Nanobody substitutions against a Planctomycetota stress responsive protein

The target is a stress responsive protein from Planctomycetota, or possibly one domain of it: MSEKSVAHMVFFTLKEPSAVAIEKLVNSCQQHLTDHAGVTHFSVGPRGEEFTRPVNNQTYHAGLHVVFENKQAHDEYQVHPRHLAFIEENKASWEKVEIFDSYV

The starting nanobody, numbered sequentially along its chain: QVQLVESGGGLVQAGGSLRLSCAASGFTVSDYNIAWYRQAPGKEREWVAAIFSSGGSTKYADSVKGRFTISRDNAKNTVYLQMNSLKPEDTAVYYCYVGNYFFYWGQGTQVTVSA

Here is the predicted structure of the unmutated complex.
Amino acid sequence: MSEKSVAHMVFFTLKEPSAVAIEKLVNSCQQHLTDHAGVTHFSVGPRGEEFTRPVNNQTYHAGLHVVFENKQAHDEYQVHPRHLAFIEENKASWEKVEIFDSYV
Amino acid sequence: QVQLVESGGGLVQAGGSLRLSCAASGFTVSDYNIAWYRQAPGKEREWVAAIFSSGGSTKYADSVKGRFTISRDNAKNTVYLQMNSLKPEDTAVYYCYVGNYFFYWGQGTQVTVSA
Repeated sequence: MSEKSVAHMVFFTLKEPSAVAIEKLVNSCQQHLTDHAGVTHFSVGPRGEEFTRPVNNQTYHAGLHVVFENKQAHDEYQVHPRHLAFIEENKASWEKVEIFDSYV
Repeated sequence: QVQLVESGGGLVQAGGSLRLSCAASGFTVSDYNIAWYRQAPGKEREWVAAIFSSGGSTKYADSVKGRFTISRDNAKNTVYLQMNSLKPEDTAVYYCYVGNYFFYWGQGTQVTVSA
């Protein structure tokens, strides 16, 4: 049903990770990816370096966590002009982007 | 390799019609969210219409509602933008864009609407 929420979790690995580069990415997420229709949760921040159990993925530098009220809101976000601006501003800095979409 | 190729642009008189095509390769269009954008000289890129993977639902910018129709042909792996009742303010380069995971643009096709 189109009423299930979508948890959209995105983990960025930067080509040249520095505190400044990570902060720039996080700020760009805040600038472009907030205030989208149908978002019920938004947060973004650097990887917590103290979480070092073997089951913790320790290879990414920043995590973006967006929950949409339904799949339609997620889909509209994907093609929204501000999302596009975010991609164009940042994609050259990415070594890898890993995306996990779950119904919740 | 993902590729999007726009075609169908041209010169048309106000009130006329054009159909733009966005032929895709490297992915199946019905599995992805596809949008048309346009950019007029000296202006920022403007979202026009989208067709969504969820059942082929569609959405339009207010400036084109009732005049433009986005659709897809899965057999040809192609998305279309049917543009009717064209106005001079519709003059722009039109781009198709796939958003899910590829983040890819086509090269654009010019639409010019004369008064």

Nothing here has been measured: all structures and binding effects are computed predictions.

1. We begin with S54→D in the nanobody's CDR2, and predicted binding is essentially unchanged. The serine hydrogen-bonds to the target's D75, while the aspartate only grazes the target's Q72. Two carboxylates make poor partners, yet losing the bond costs little here. The starting design remains our template.

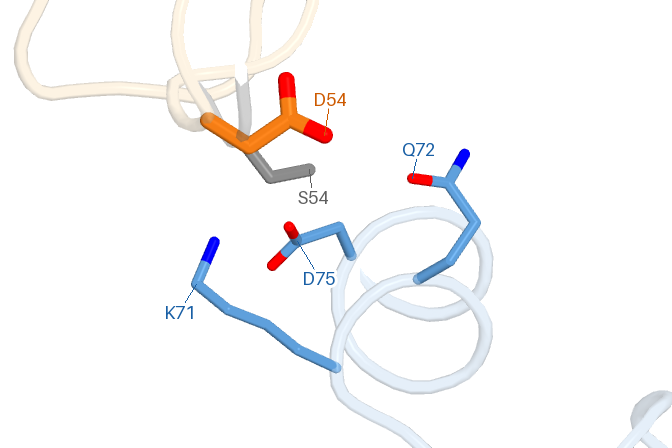
S54→D beside target K71, Q72 and D75, with the old side chain gray, the new one orange and target residues blue. Dashes in these pictures mark polar contacts in a single prediction; some don't hold up in repeat predictions, and the text doesn't count them.

2. Y101→K, in CDR3, brings a large predicted loss. The tyrosine only brushes the target's I99, and with lysine the model cannot place the nanobody reliably. A flexible, charged chain may suit that nonpolar neighbor less well than a ring does, but so light a contact hardly explains the size of the effect.

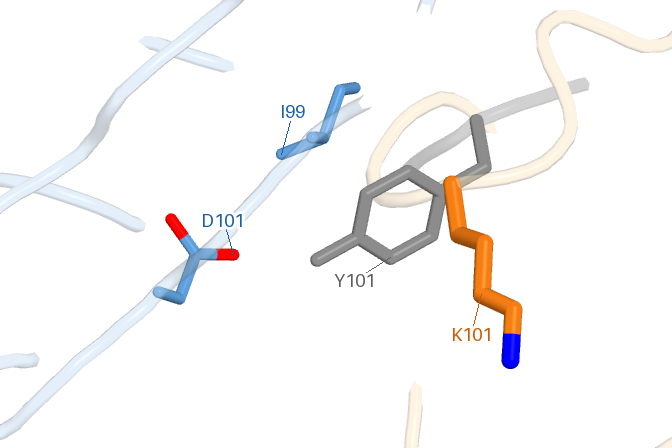
Y101→K with target I99 and D101.

3. With Y97→F, also in CDR3, predicted affinity decreases. The tyrosine rests against the target's L84, on a helix. Phenylalanine ought to suit a leucine, yet the mutant has no dependable docking position. Only the hydroxyl is gone, so we can infer that it matters, although the contacts show no partner for it.

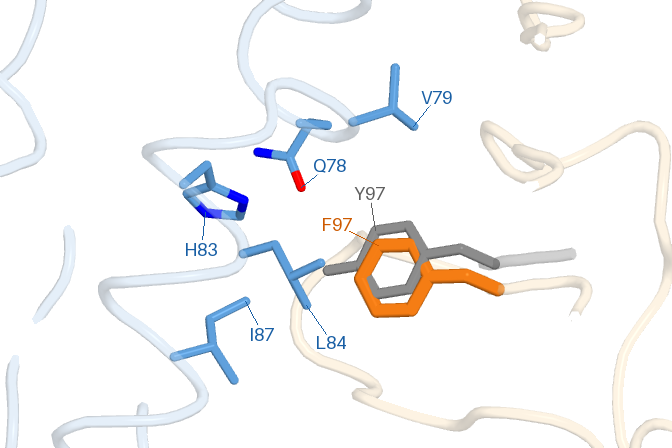
Y97→F among target Q78, V79, H83, L84 and I87.

4. Next comes F103→H in CDR3, and predicted binding is improved. The phenylalanine lies against the target's H83 and I87. Histidine keeps I87, leaves H83 and reaches L84, E88 and K91. This stretch of helix mixes nonpolar and charged side chains, which a polar ring may suit better. The mutant becomes the template.

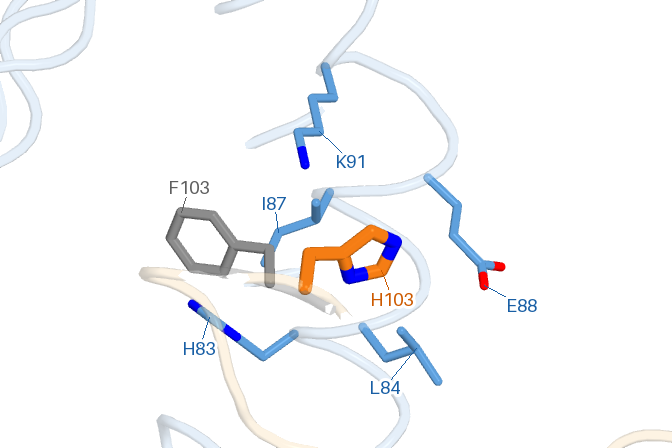
F103→H with target H83, L84, I87, E88 and K91.

5. The CDR3 pair Y97→F + F102→R is predicted to be very harmful. In the template, Y97 touches the target's L84, while F102 has no consistent partner; the mutant's placement is uncertain. Y97→F was unfavorable alone on the earlier template, so arginine may add to the damage, but we cannot isolate its share.

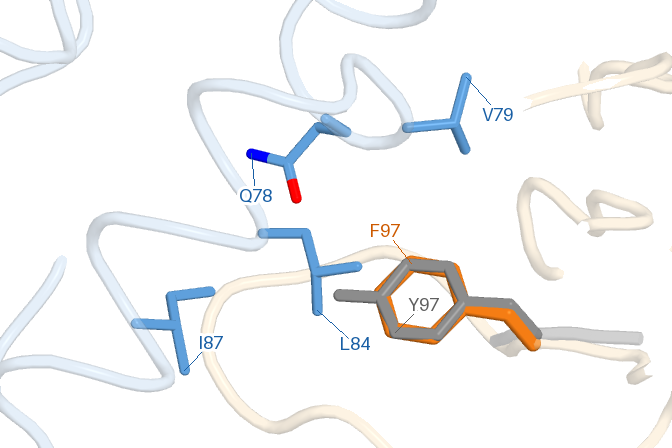
Y97→F with target Q78, V79, L84 and I87.

6. N100→P, in CDR3, gives a predicted loss. The asparagine hydrogen-bonds to the target's Q78, whereas proline, which has no hydrogen to donate, sits against Q78 and H83. Elsewhere, the binder's H103 gains a hydrogen bond to target E88. However, binder N33 loses its bond to D75, R45 its salt bridge to E88, and F52 its contact with Q72. On this template, the losses seem to outweigh the new packing.

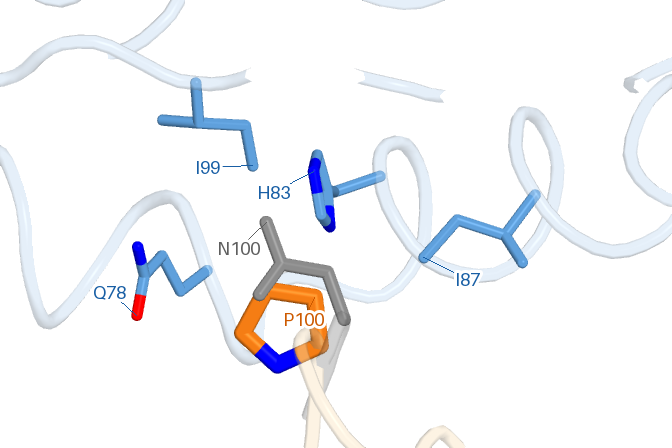
N100→P with target Q78, H83, I87 and I99.

7. For F52→Y in CDR2, predicted affinity increases. Both rings lie across the target's Q72, D75, E76 and V79, a largely polar helical surface where a hydroxyl is plausibly welcome. The binder's S53 gains a hydrogen bond to target D75, while H103 slips away from L84. Since the ring's own partners are the same, the benefit may be indirect. Y52 joins H103 in the template.

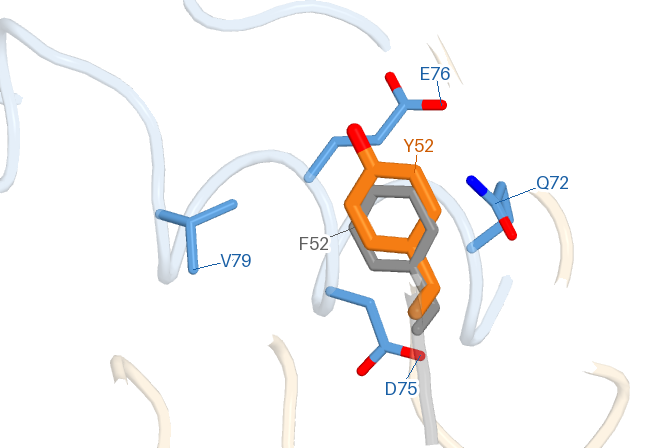
F52→Y with target Q72, D75, E76 and V79.

8. Combining N33→V + K59→Y, in CDR1 and CDR2 respectively, reduces predicted binding sharply. In the template, N33 nestles against the target's D75 and hydrogen-bonds to it, and K59 forms a salt bridge with the target's E76. Valine's side chain cannot hydrogen-bond, tyrosine has no positive charge, and no reliable complex emerges. Either substitution, or both, could be responsible.

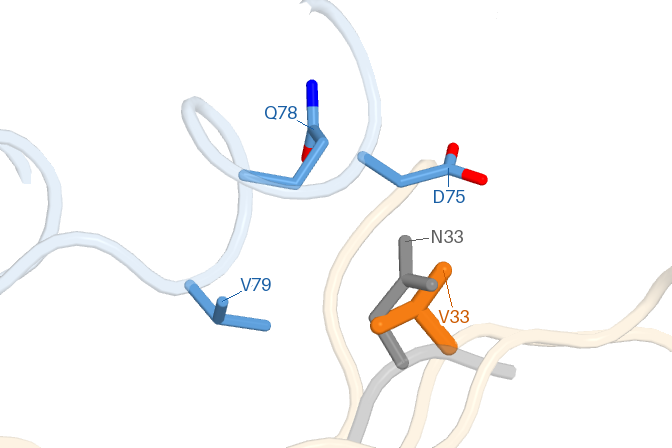
N33→V with target D75, Q78 and V79.

9. Now take N33→T alone: the result is a large predicted loss. The template's asparagine bonds to the target's D75, but with threonine the model finds no convincing arrangement. Threonine can donate a hydrogen bond, so polarity is apparently not enough. Its shorter, branched side chain probably lacks the reach and geometry of the amide.

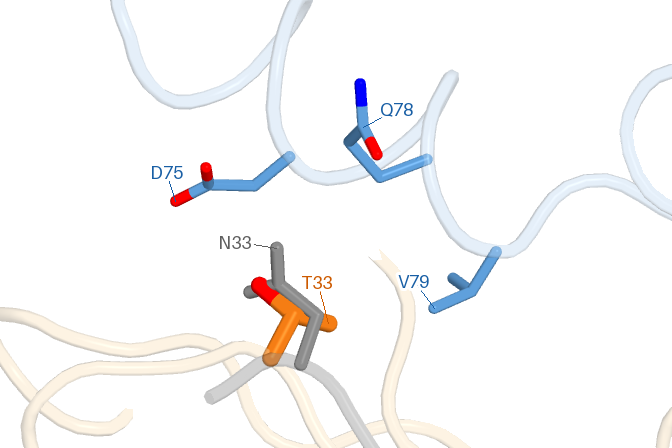
N33→T with target D75, Q78 and V79.

10. Predicted affinity falls steeply with A35→I + Y52→I. The small A35, in CDR1, touches the target's V79, and Y52 covers the target's helix from Q72 to that same valine. The mutant cannot be docked with confidence. Isoleucine might crowd the first site or fail to replace a flat ring at the second; the pair does not tell us which.

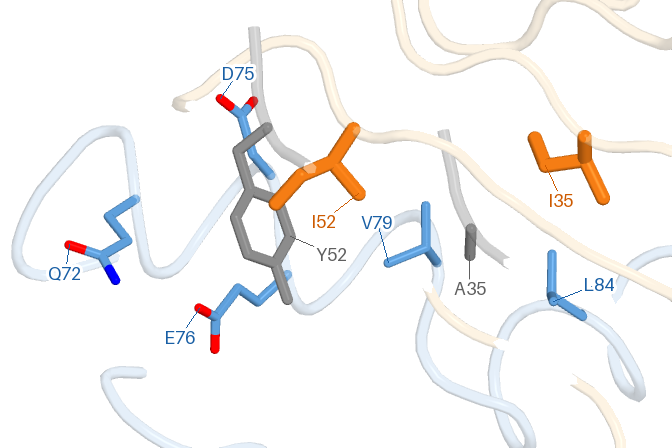
A35→I + Y52→I with target Q72, D75, E76, V79 and L84.

11. N33→F, in CDR1, is predicted to be strongly harmful. Phenylalanine offers the target's D75 a bulky nonpolar ring in place of a hydrogen-bonding amide, and the binding position becomes uncertain. Taken with threonine, and less directly with valine, this suggests that the site needs both asparagine's shape and its polarity.

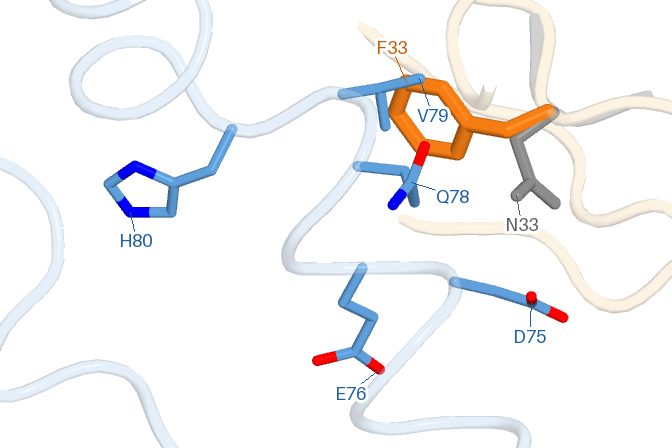
N33→F, laid onto the template's pose, with target D75, E76, Q78, V79 and H80.

12. We return to CDR3 with Y97→H, and predicted binding is reduced. In this template the tyrosine presses against the target's V79 and L84, while histidine keeps only a faint contact with L84. The smaller, more polar ring seems to cover this hydrophobic patch poorly. Phenylalanine also fell short, so the full length of tyrosine may be what counts.

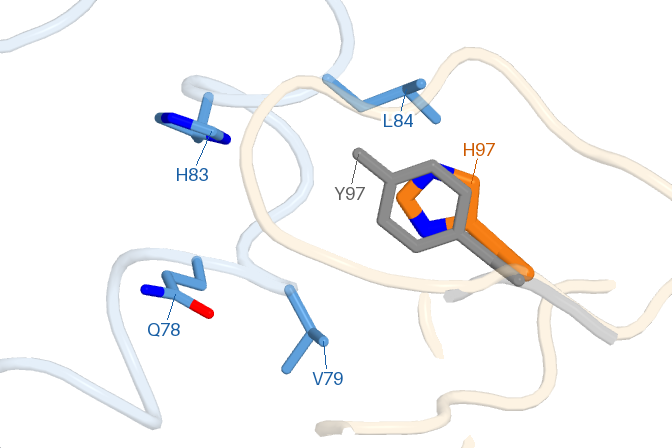
Y97→H with target Q78, V79, H83 and L84.

13. G99→A, in CDR3, is predicted to be harmless, with no clear benefit. Glycine skims the target's Q78 and V79, and alanine's methyl group settles against Q78. The binder's H103 picks up target L84 and E88, but R45 loses L84 and S53 loses its bond to D75. There appears to be room for a methyl, with the exchanges roughly cancelling. The template keeps glycine.

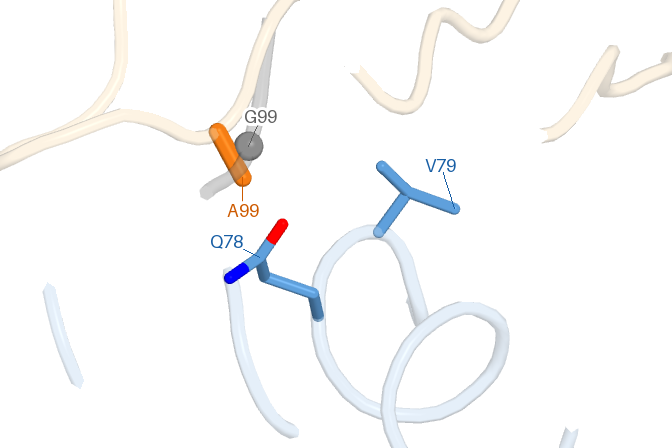
G99→A with target Q78 and V79.

14. With Y52→N in CDR2, we see a large predicted loss. Tyrosine spans the target's Q72, D75, E76 and V79, and the asparagine mutant has no well-defined placement. An amide could hydrogen-bond to this polar surface, but it offers much less area. That points to the broad ring as the useful feature.

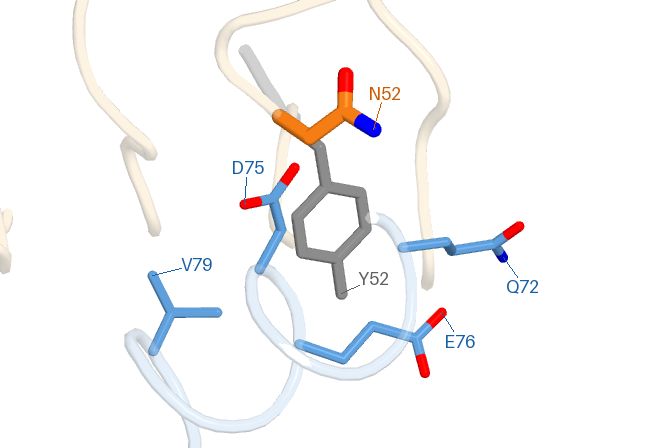
Y52→N with target Q72, D75, E76 and V79.

15. At the same position, Y52→R makes predicted affinity decrease markedly. A positive charge might seem a natural match for the target's D75 and E76, which the tyrosine covers, yet the model settles on no trustworthy complex. Only phenylalanine and tyrosine have fared well here, suggesting that a rigid aromatic face matters more than complementary charge.

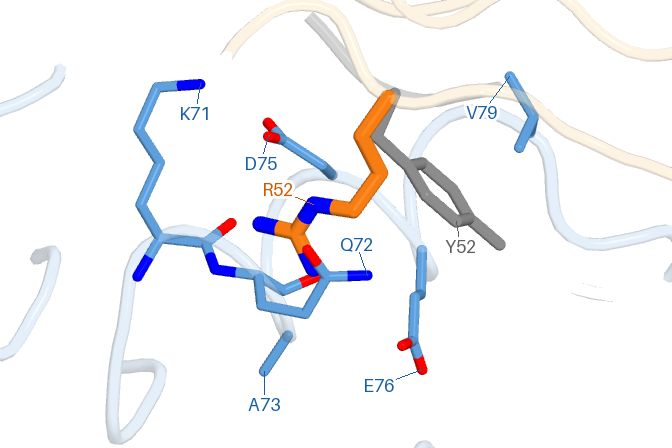
Y52→R, laid onto the template's pose, with target K71, Q72, A73, D75, E76 and V79.

16. S54→T + F102→D, in CDR2 and CDR3, yields a predicted gain. In this template S54 merely grazes the target's K71. Threonine hydrogen-bonds to K71 and D75 and also binds D75 through its backbone, perhaps because branching steadies it. F102 has no lasting contact, while aspartate comes just within reach of the target's oppositely charged K91. Neither substitution is tested alone, so the credit goes to the pair, and both enter the template.

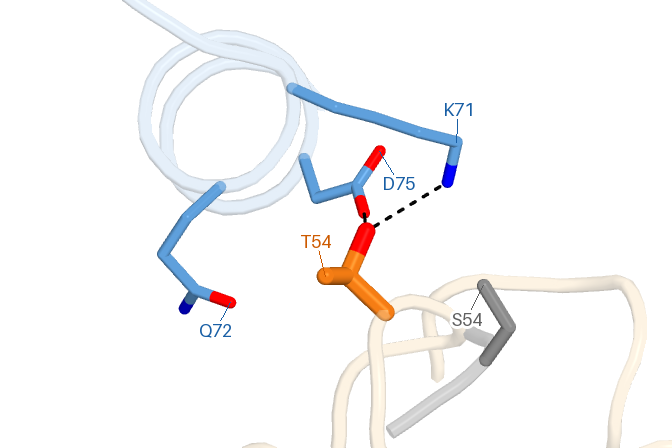
S54→T with target K71, Q72 and D75, the old binder laid onto the new pose.

17. We revisit N100→P in CDR3, and predicted binding is improved. By now N100 has no steady partner, so there is no bond to the target's Q78 to give up. Proline fits against target Q78, H83 and I87, while binder N33 gains contact with V79 and Y101 with H83. The substitution that gave a predicted loss in mutant 6 now meets a template carrying Y52, T54 and D102, which may hold the nanobody where a stiffer loop fits. We keep the proline.

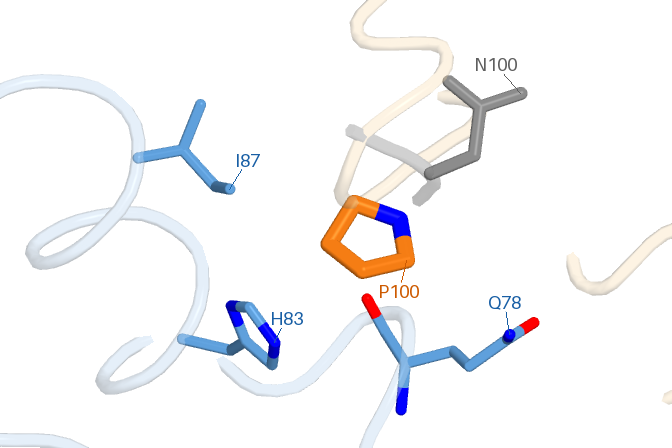
N100→P with target Q78, H83 and I87.

That last mutant is the best design overall. It carries F52→Y + S54→T + N100→P + F102→D + F103→H, its interface is modelled with confidence, and its predicted binding is far better than that of the starting nanobody.

Its sequence is: QVQLVESGGGLVQAGGSLRLSCAASGFTVSDYNIAWYRQAPGKEREWVAAIYSTGGSTKYADSVKGRFTISRDNAKNTVYLQMNSLKPEDTAVYYCYVGPYDHYWGQGTQVTVSA

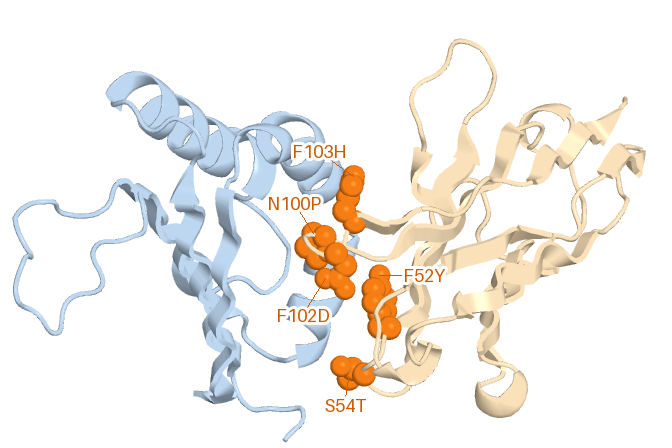
The whole final complex, with the target pale blue, the binder pale orange and side chains that differ from the start as orange spheres.

So what does this target want? Along its helical stretch from K71 to Q78, the predictions favor well-placed hydrogen bonds. The binder's N33 bonds to target D75 and Q78, S53 and T54 to K71 and D75, and S57 to Q72, while K59 forms a salt bridge with E76. Position 52 favors an aromatic ring over D75 and E76, with tyrosine the best of those tried.

Around the target's V79, P81 and L84, the predictions favor nonpolar coverage, supplied by the binder's small A35 and aromatic Y37, W47, Y97 and W105. Binder Y37 also bonds to the backbone of V79, and R45 pairs with target E88. These framework residues are never varied, so their role rests on contacts alone.

In CDR3, the predictions favor histidine at 103 beside the target's I87 and K91, and proline at 100 only in the later setting. Tyrosine at 101, which initially just brushes the target's I99, ends up in a largely hydrophobic pocket of target V10, F12, H83, F86, I87, W94, V97 and I99. Position 99 accepts glycine or alanine, and aspartate at 102 is supported only together with T54.

The predictions argue against replacing the binder's N33, trimming Y97, giving up the ring at 52 or putting lysine at 101. They also favor retesting a rejected substitution once the template has changed, because its computed effect can reverse.